Side chain swaps in a minibinder for a bacterial nuclease domain protein

The target is the bacterial Phage-Barnase-EndoU-ColicinE5/D-RelE like nuclease 3 domain-containing protein.

Target sequence: MKMIYSIHHIPIRITDERLYHIISNHPELQNMDDEIEKTLTDPDLIQEGDFGELLAIRLYPKTPITENKYLVVVYKETKQDGFIITAYYTSMFSKRRKVIWKR

Starting minibinder: SEERRREIQARIARLLDEMKPELRARLERSGDERIRESIQILKAAMDVIKVEFIYPDADREAMRAALEKLYERVPEDDPELRAIIERMIRLA

All structures and binding changes described here are computed predictions, not lab measurements.

The first variant, R24E in the binder's first helix, renders the binder more potent in predicted binding. The original arginine hydrogen bonds to the target's N25, while the glutamate has no lasting contact with the target. Elsewhere, though, the binder's E52 gains a salt bridge to target K76. The benefit may therefore be indirect, with the interface settling in a way that brings those opposite charges together. R24E is carried forward into the best design so far.

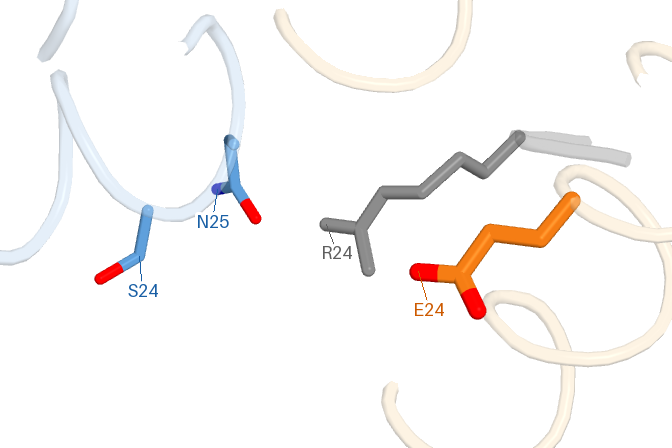
R24E beside target S24 and N25, with the old side chain in gray, the new one in orange and the target's residues in blue. Only one of the repeated predictions is pictured each time, with dashes for its possible hydrogen bonds; the text counts only contacts that most of the models share.

E37K, in the second helix, is expected to leave the binder far less potent than the best design so far. The glutamate forms a salt bridge with target K69, rests against T90 and S91, and hydrogen bonds to both the backbone and the side chain of S91. With lysine, the binder can no longer be placed reliably on the target. A likely reason is that the swap puts a positive charge next to the target's lysine and removes a hydrogen bond acceptor at the same time.

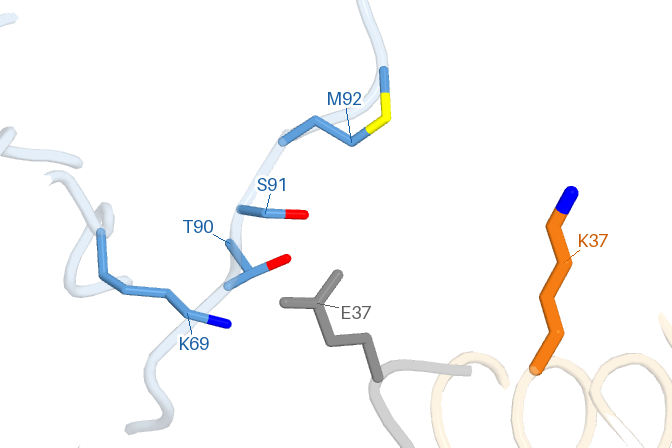
E37K laid onto the earlier design's pose, with target K69, T90, S91 and M92.

Set against the best design so far, the E33W variant is found to be inferior in modelled binding. Binder E33 sits about one turn before position 37 in the second helix, and it also forms a salt bridge with target K69. Tryptophan gives up that pairing and only grazes target S91. A large aromatic ring generally pays off when it has a surface to lie against, and here it seems to find too little to make up for the lost charge.

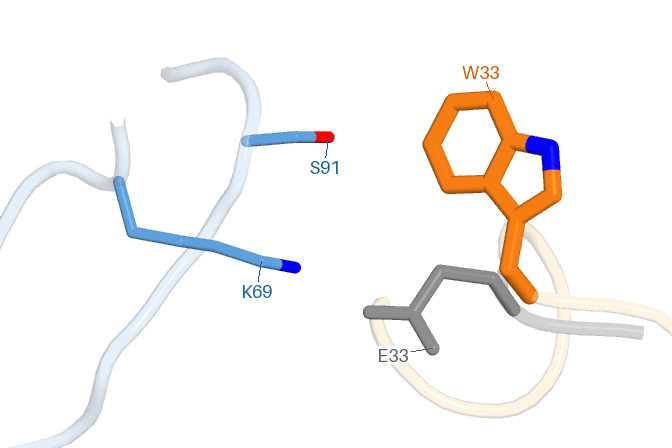
E33W with target K69 and S91.

Basically, A44S pushes predicted binding sharply downward. This alanine, in the middle of the second helix, sets its methyl group against the target's Y88, and the serine variant has no dependable binding position. Serine adds only a hydroxyl, but a polar group is costly to bury unless it finds a hydrogen bond partner, which may be the trouble beside this aromatic ring.

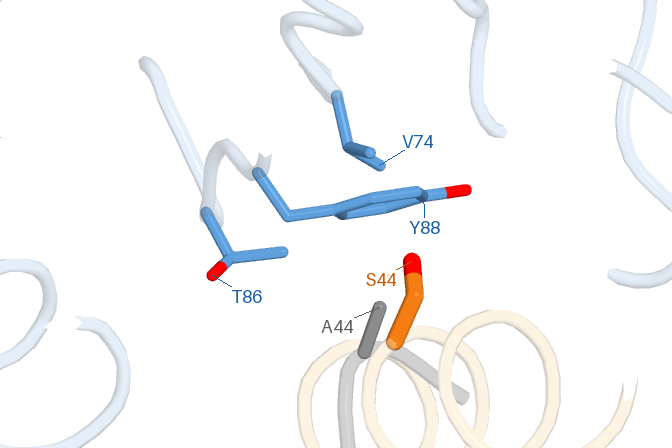
A44S with target V74, T86 and Y88.

The computed affinity of the A44N variant comes out far behind that of the best design so far. Alanine's contact with target Y88 again gives way to a complex too uncertain to read. Asparagine is both larger and more polar than alanine, so crowding, the cost of burying an amide, or both could be responsible.

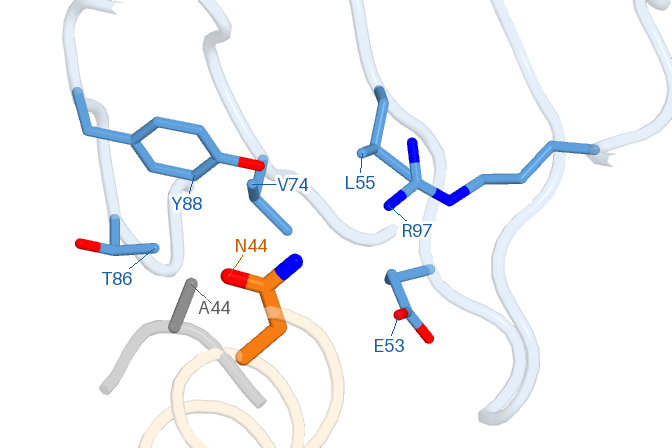
A44N with target E53, L55, V74, T86, Y88 and R97.

V51M, toward the end of the second helix, is predicted to render the binder much less potent. The valine nestles against F83 and I85, hydrophobic residues on a target strand, whereas the methionine variant has no convincing fit. Since methionine is hydrophobic too, being greasy is apparently not enough. The patch may prefer valine's short, branched shape to a longer and more flexible chain.

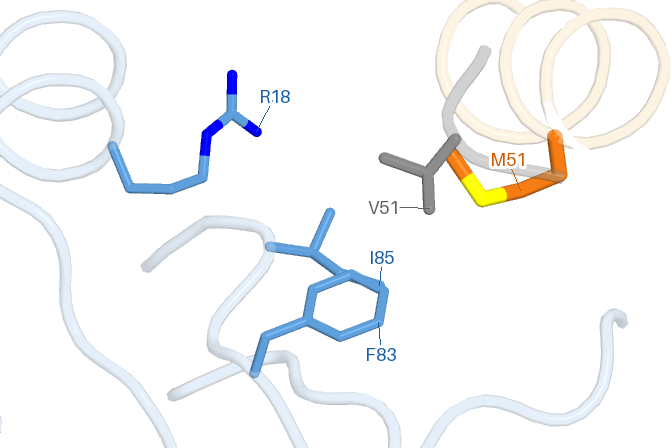
V51M laid onto the earlier design's pose, with target R18, F83 and I85.

Relative to the best design so far, I49T is expected to make the binder less potent. This second-helix isoleucine leans on F51, a phenylalanine in a target loop. Threonine keeps the branching but is shorter and carries a hydroxyl, so it plausibly offers the ring a poorer nonpolar surface. That reading rests on the old contact alone, because the variant's placement is uncertain.

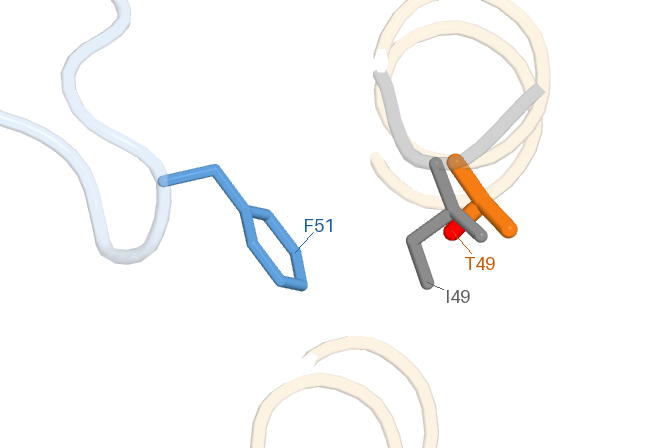
I49T with target F51.

When the E37R variant is compared with the best design so far, its predicted binding proves far inferior. No trustworthy arrangement replaces the glutamate's contacts with target K69, T90 and S91. Arginine has a long reach and donates hydrogen bonds readily, but like lysine it is positive. The two results suggest that this part of the target does not tolerate a reversed charge.

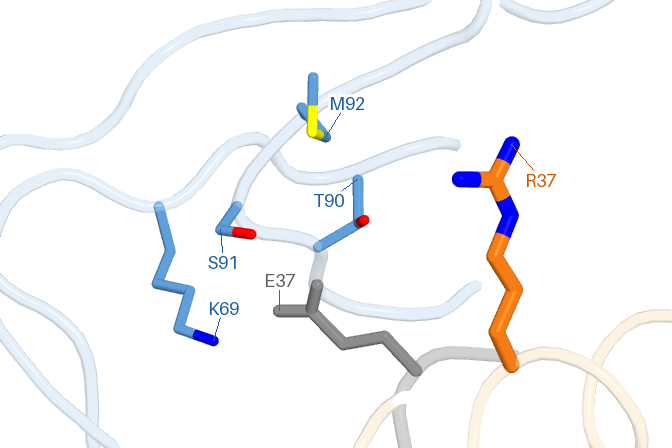
E37R laid onto the earlier design's pose, with target K69, T90, S91 and M92.

D47T sends modelled binding steeply downward. From the second helix, the aspartate lies against H21 in a target helix and hydrogen bonds to it. With threonine, it is unclear where the binder sits. Threonine can make hydrogen bonds too, but its neutral hydroxyl has less reach than aspartate's carboxylate and may not meet the histidine. Its branch close to the backbone could also be awkward here.

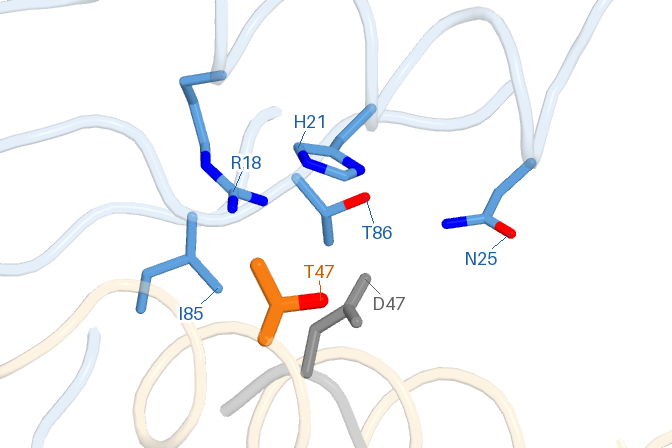
D47T with target R18, H21, N25, I85 and T86.

In predicted affinity, the A44M variant comes out a long way behind the best design so far. Methionine puts a nonpolar side chain where alanine meets target Y88, yet it too leaves the complex poorly defined. Polarity alone therefore cannot account for all the results at this position. Serine, asparagine and methionine are all bigger than alanine, so the simplest inference is that there is very little room.

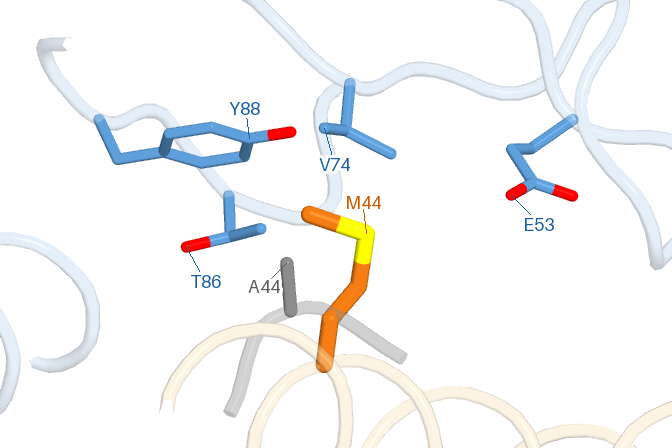
A44M laid onto the earlier design's pose, with target E53, V74, T86 and Y88.

E37Q renders the binder far less potent in the predictions. Glutamine has nearly the same size and shape as glutamate and could in principle still hydrogen bond to target S91, but it cannot form the salt bridge with target K69. Even this close substitute yields no reliable complex. That points to the negative charge itself as important, beyond simply avoiding a positive one.

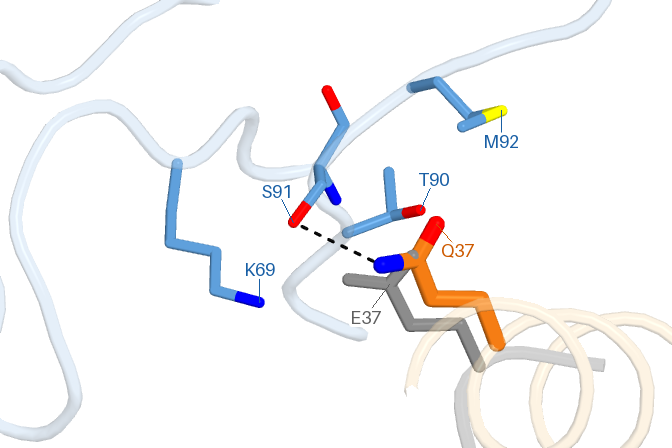
E37Q with target K69, T90, S91 and M92.

A45F is expected to leave the binder much less potent than the best design so far. Binder A45, a turn before I49 in the second helix, also touches target F51. Two phenylalanines can pair well when they have space, but no clear binding arrangement emerges for this variant. The alanine probably lets the target's ring come close to the helix, into space that a second ring would compete for.

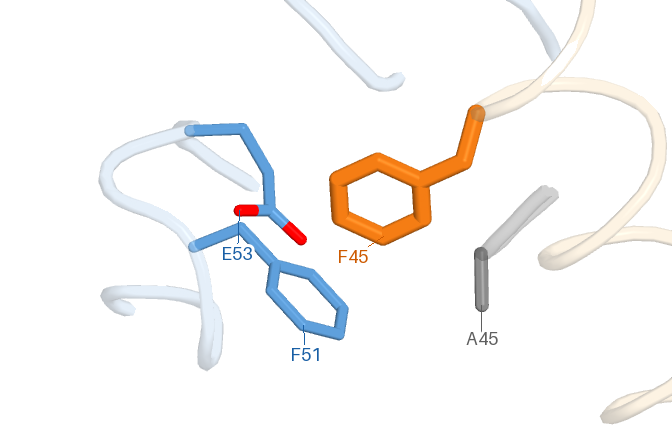
A45F laid onto the earlier design's pose, with target F51 and E53.

Set against the best design so far, the E37T variant shows greatly inferior computed binding. Its position on the target is too doubtful to assign new contacts. Threonine is neutral and shorter than glutamate, so it presumably loses both the attraction to target K69 and the reach to S91, in keeping with the other swaps here.

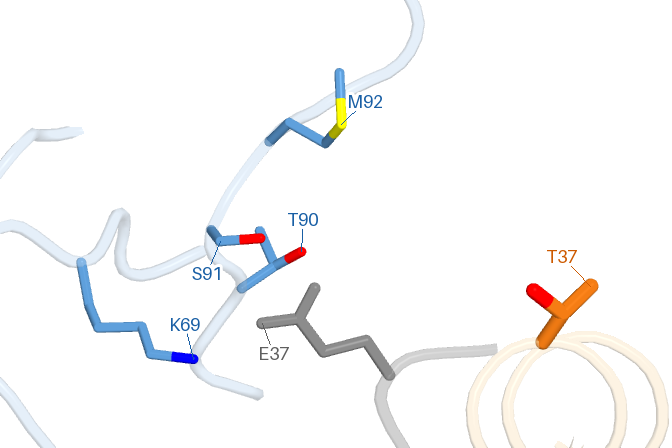
E37T laid onto the earlier design's pose, with target K69, T90, S91 and M92.

Put simply, Q40S pushes predicted binding downward. The glutamine, in the second helix, touches target H26 and hydrogen bonds to target E28. Serine keeps no consistent contact, and the binder takes up a different pose. Position 40 may need a side chain long enough to span the gap and help hold the helix in place.

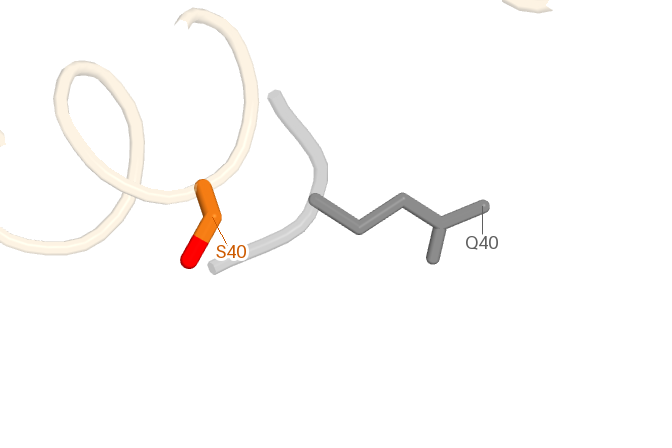
Q40S, with the old binder laid onto the new pose and no target residue near enough to draw.

The predicted affinity of the Q40L variant comes out ahead of the best design so far. Leucine trades glutamine's contacts with target H26 and E28 for a place against target Y88, whose ring suits a nonpolar neighbor. Other contacts shift as well. Binder E37 gains a salt bridge with target R97, binder I41 meets that same arginine, and the binder's own K69 settles against target D50. Binder V48 loses contact with target F51, while binder R73 is no longer close to the like charge of target R97. Both the new hydrophobic contact and the better arrangement of charges could contribute. Q40L joins R24E in the best design so far.

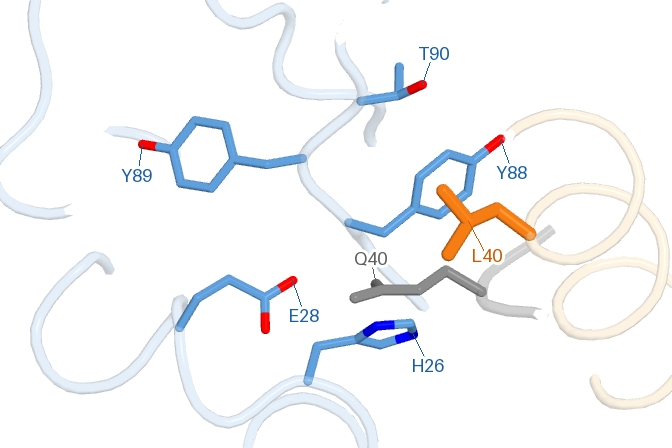
Q40L with target H26, E28, Y88, Y89 and T90.

K69D, in the binder's third helix, is predicted to render it far less potent. This lysine hydrogen bonds to the backbone of target D50 and lies along D50 and F51, while the aspartate variant cannot be positioned with any certainty. Aspartate lacks both lysine's hydrogen bond donor and its long carbon chain, and it would bring a negative charge close to the target's D50. Any of these could explain the drop.

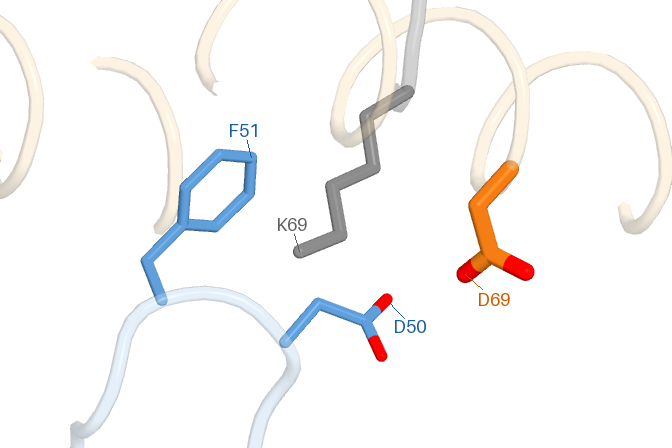
Binder K69D laid onto the earlier design's pose, with target D50 and F51.

E22V, in the first helix, is expected to make the binder far more potent than the best design so far. Neither the glutamate nor the valine has a persistent contact with the target. Elsewhere, binder E52 now rests against target K76, its salt bridge partner, and binder I41 loses touch with target R97. These small shifts do not explain so large a gain. An effect on the binder's own fold is possible but unproven. E22V is carried forward alongside R24E and Q40L.

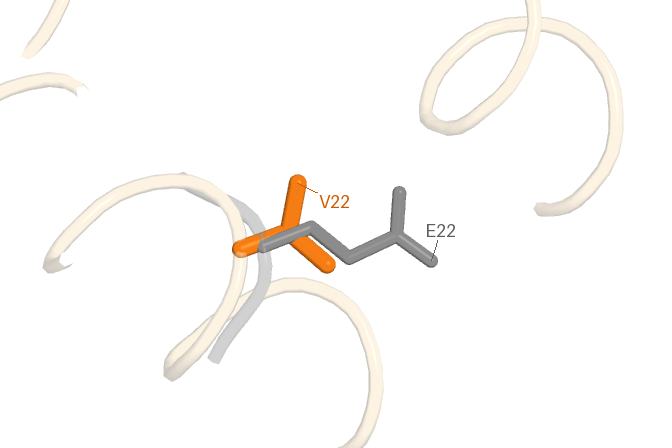
E22V, with no target residue near enough to draw.

The E37V variant is set against this updated design, and its modelled binding is found to be far inferior. In the best design so far, E37 lies against target M92 and F93 and forms a salt bridge with R97. Valine keeps only the M92 contact. Across the interface, binder A44 gains contact with target Y88, and binder V48 and F53 with target F51. However, the hydrogen bonds from binder K20 to target N25 and from binder D47 to target H21 disappear, as does the contact of binder I41 with target L55. The added hydrophobic contacts apparently cannot make up for these losses, and the glutamate stays.

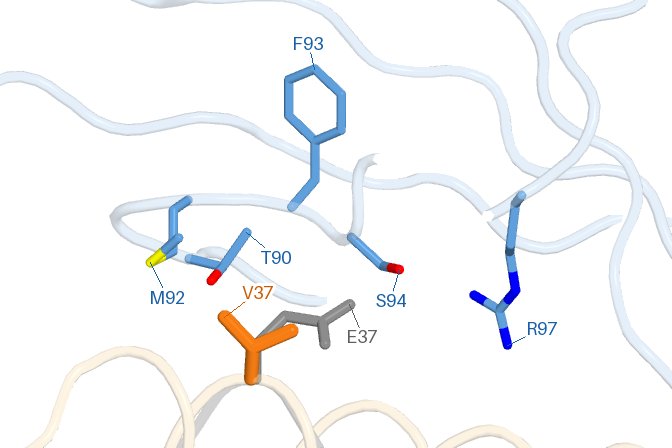
E37V with target T90, M92, F93, S94 and R97.

The best design overall is E22V+R24E+Q40L. It is predicted to bind far better than the starting design, and its interface is modelled with confidence.

Final sequence: SEERRREIQARIARLLDEMKPVLEARLERSGDERIRESILILKAAMDVIKVEFIYPDADREAMRAALEKLYERVPEDDPELRAIIERMIRLA

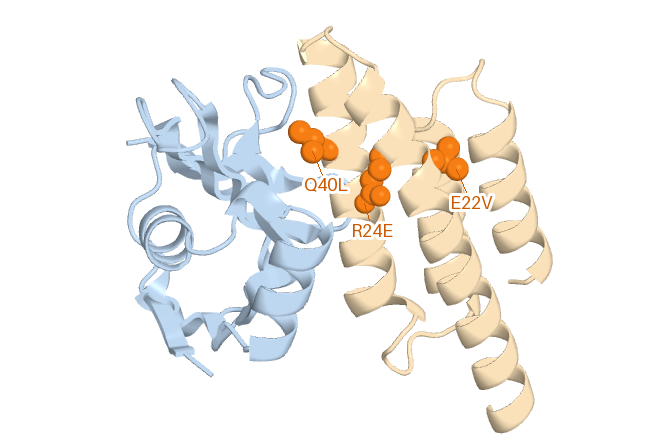
The whole final complex, with the target in pale blue, the binder in pale orange and the side chains of E22V+R24E+Q40L as orange spheres.

For this target, the predictions favor a binder whose second helix presents a closely fitted nonpolar face. Leucine at 40 reaches target Y88 and T90, isoleucine at 49 meets target F51, and valine at 51 meets target F83. Alanine is preferred at 45, against target F51, and at 44, although A44's contact with target Y88 does not persist in the final design. Binder I41, V48 and A66 add further nonpolar contacts, but no swap tests them.

Around that face, the predictions favor specific polar partners. The best supported is a negative charge at binder position 37, where glutamate pairs with target R97 in the final design and outperforms every replacement tried. Glutamate is also preferred to tryptophan at 33, aspartate at 47 suits target H21, and lysine at 69 suits target D50 and F51. Salt bridges from binder E52 to target K76 and from binder R73 to target D50 are present but untested. In the first helix, valine at 22 and glutamate at 24 are favored even though neither holds a contact with the target.

The changes to avoid, by these predictions, are removing or reversing the charge at binder position 37, enlarging either alanine at 44 or 45, shrinking 40 to serine, putting threonine at 47 or 49, lengthening 51 to methionine, and placing an aspartate at 69 opposite the target's D50.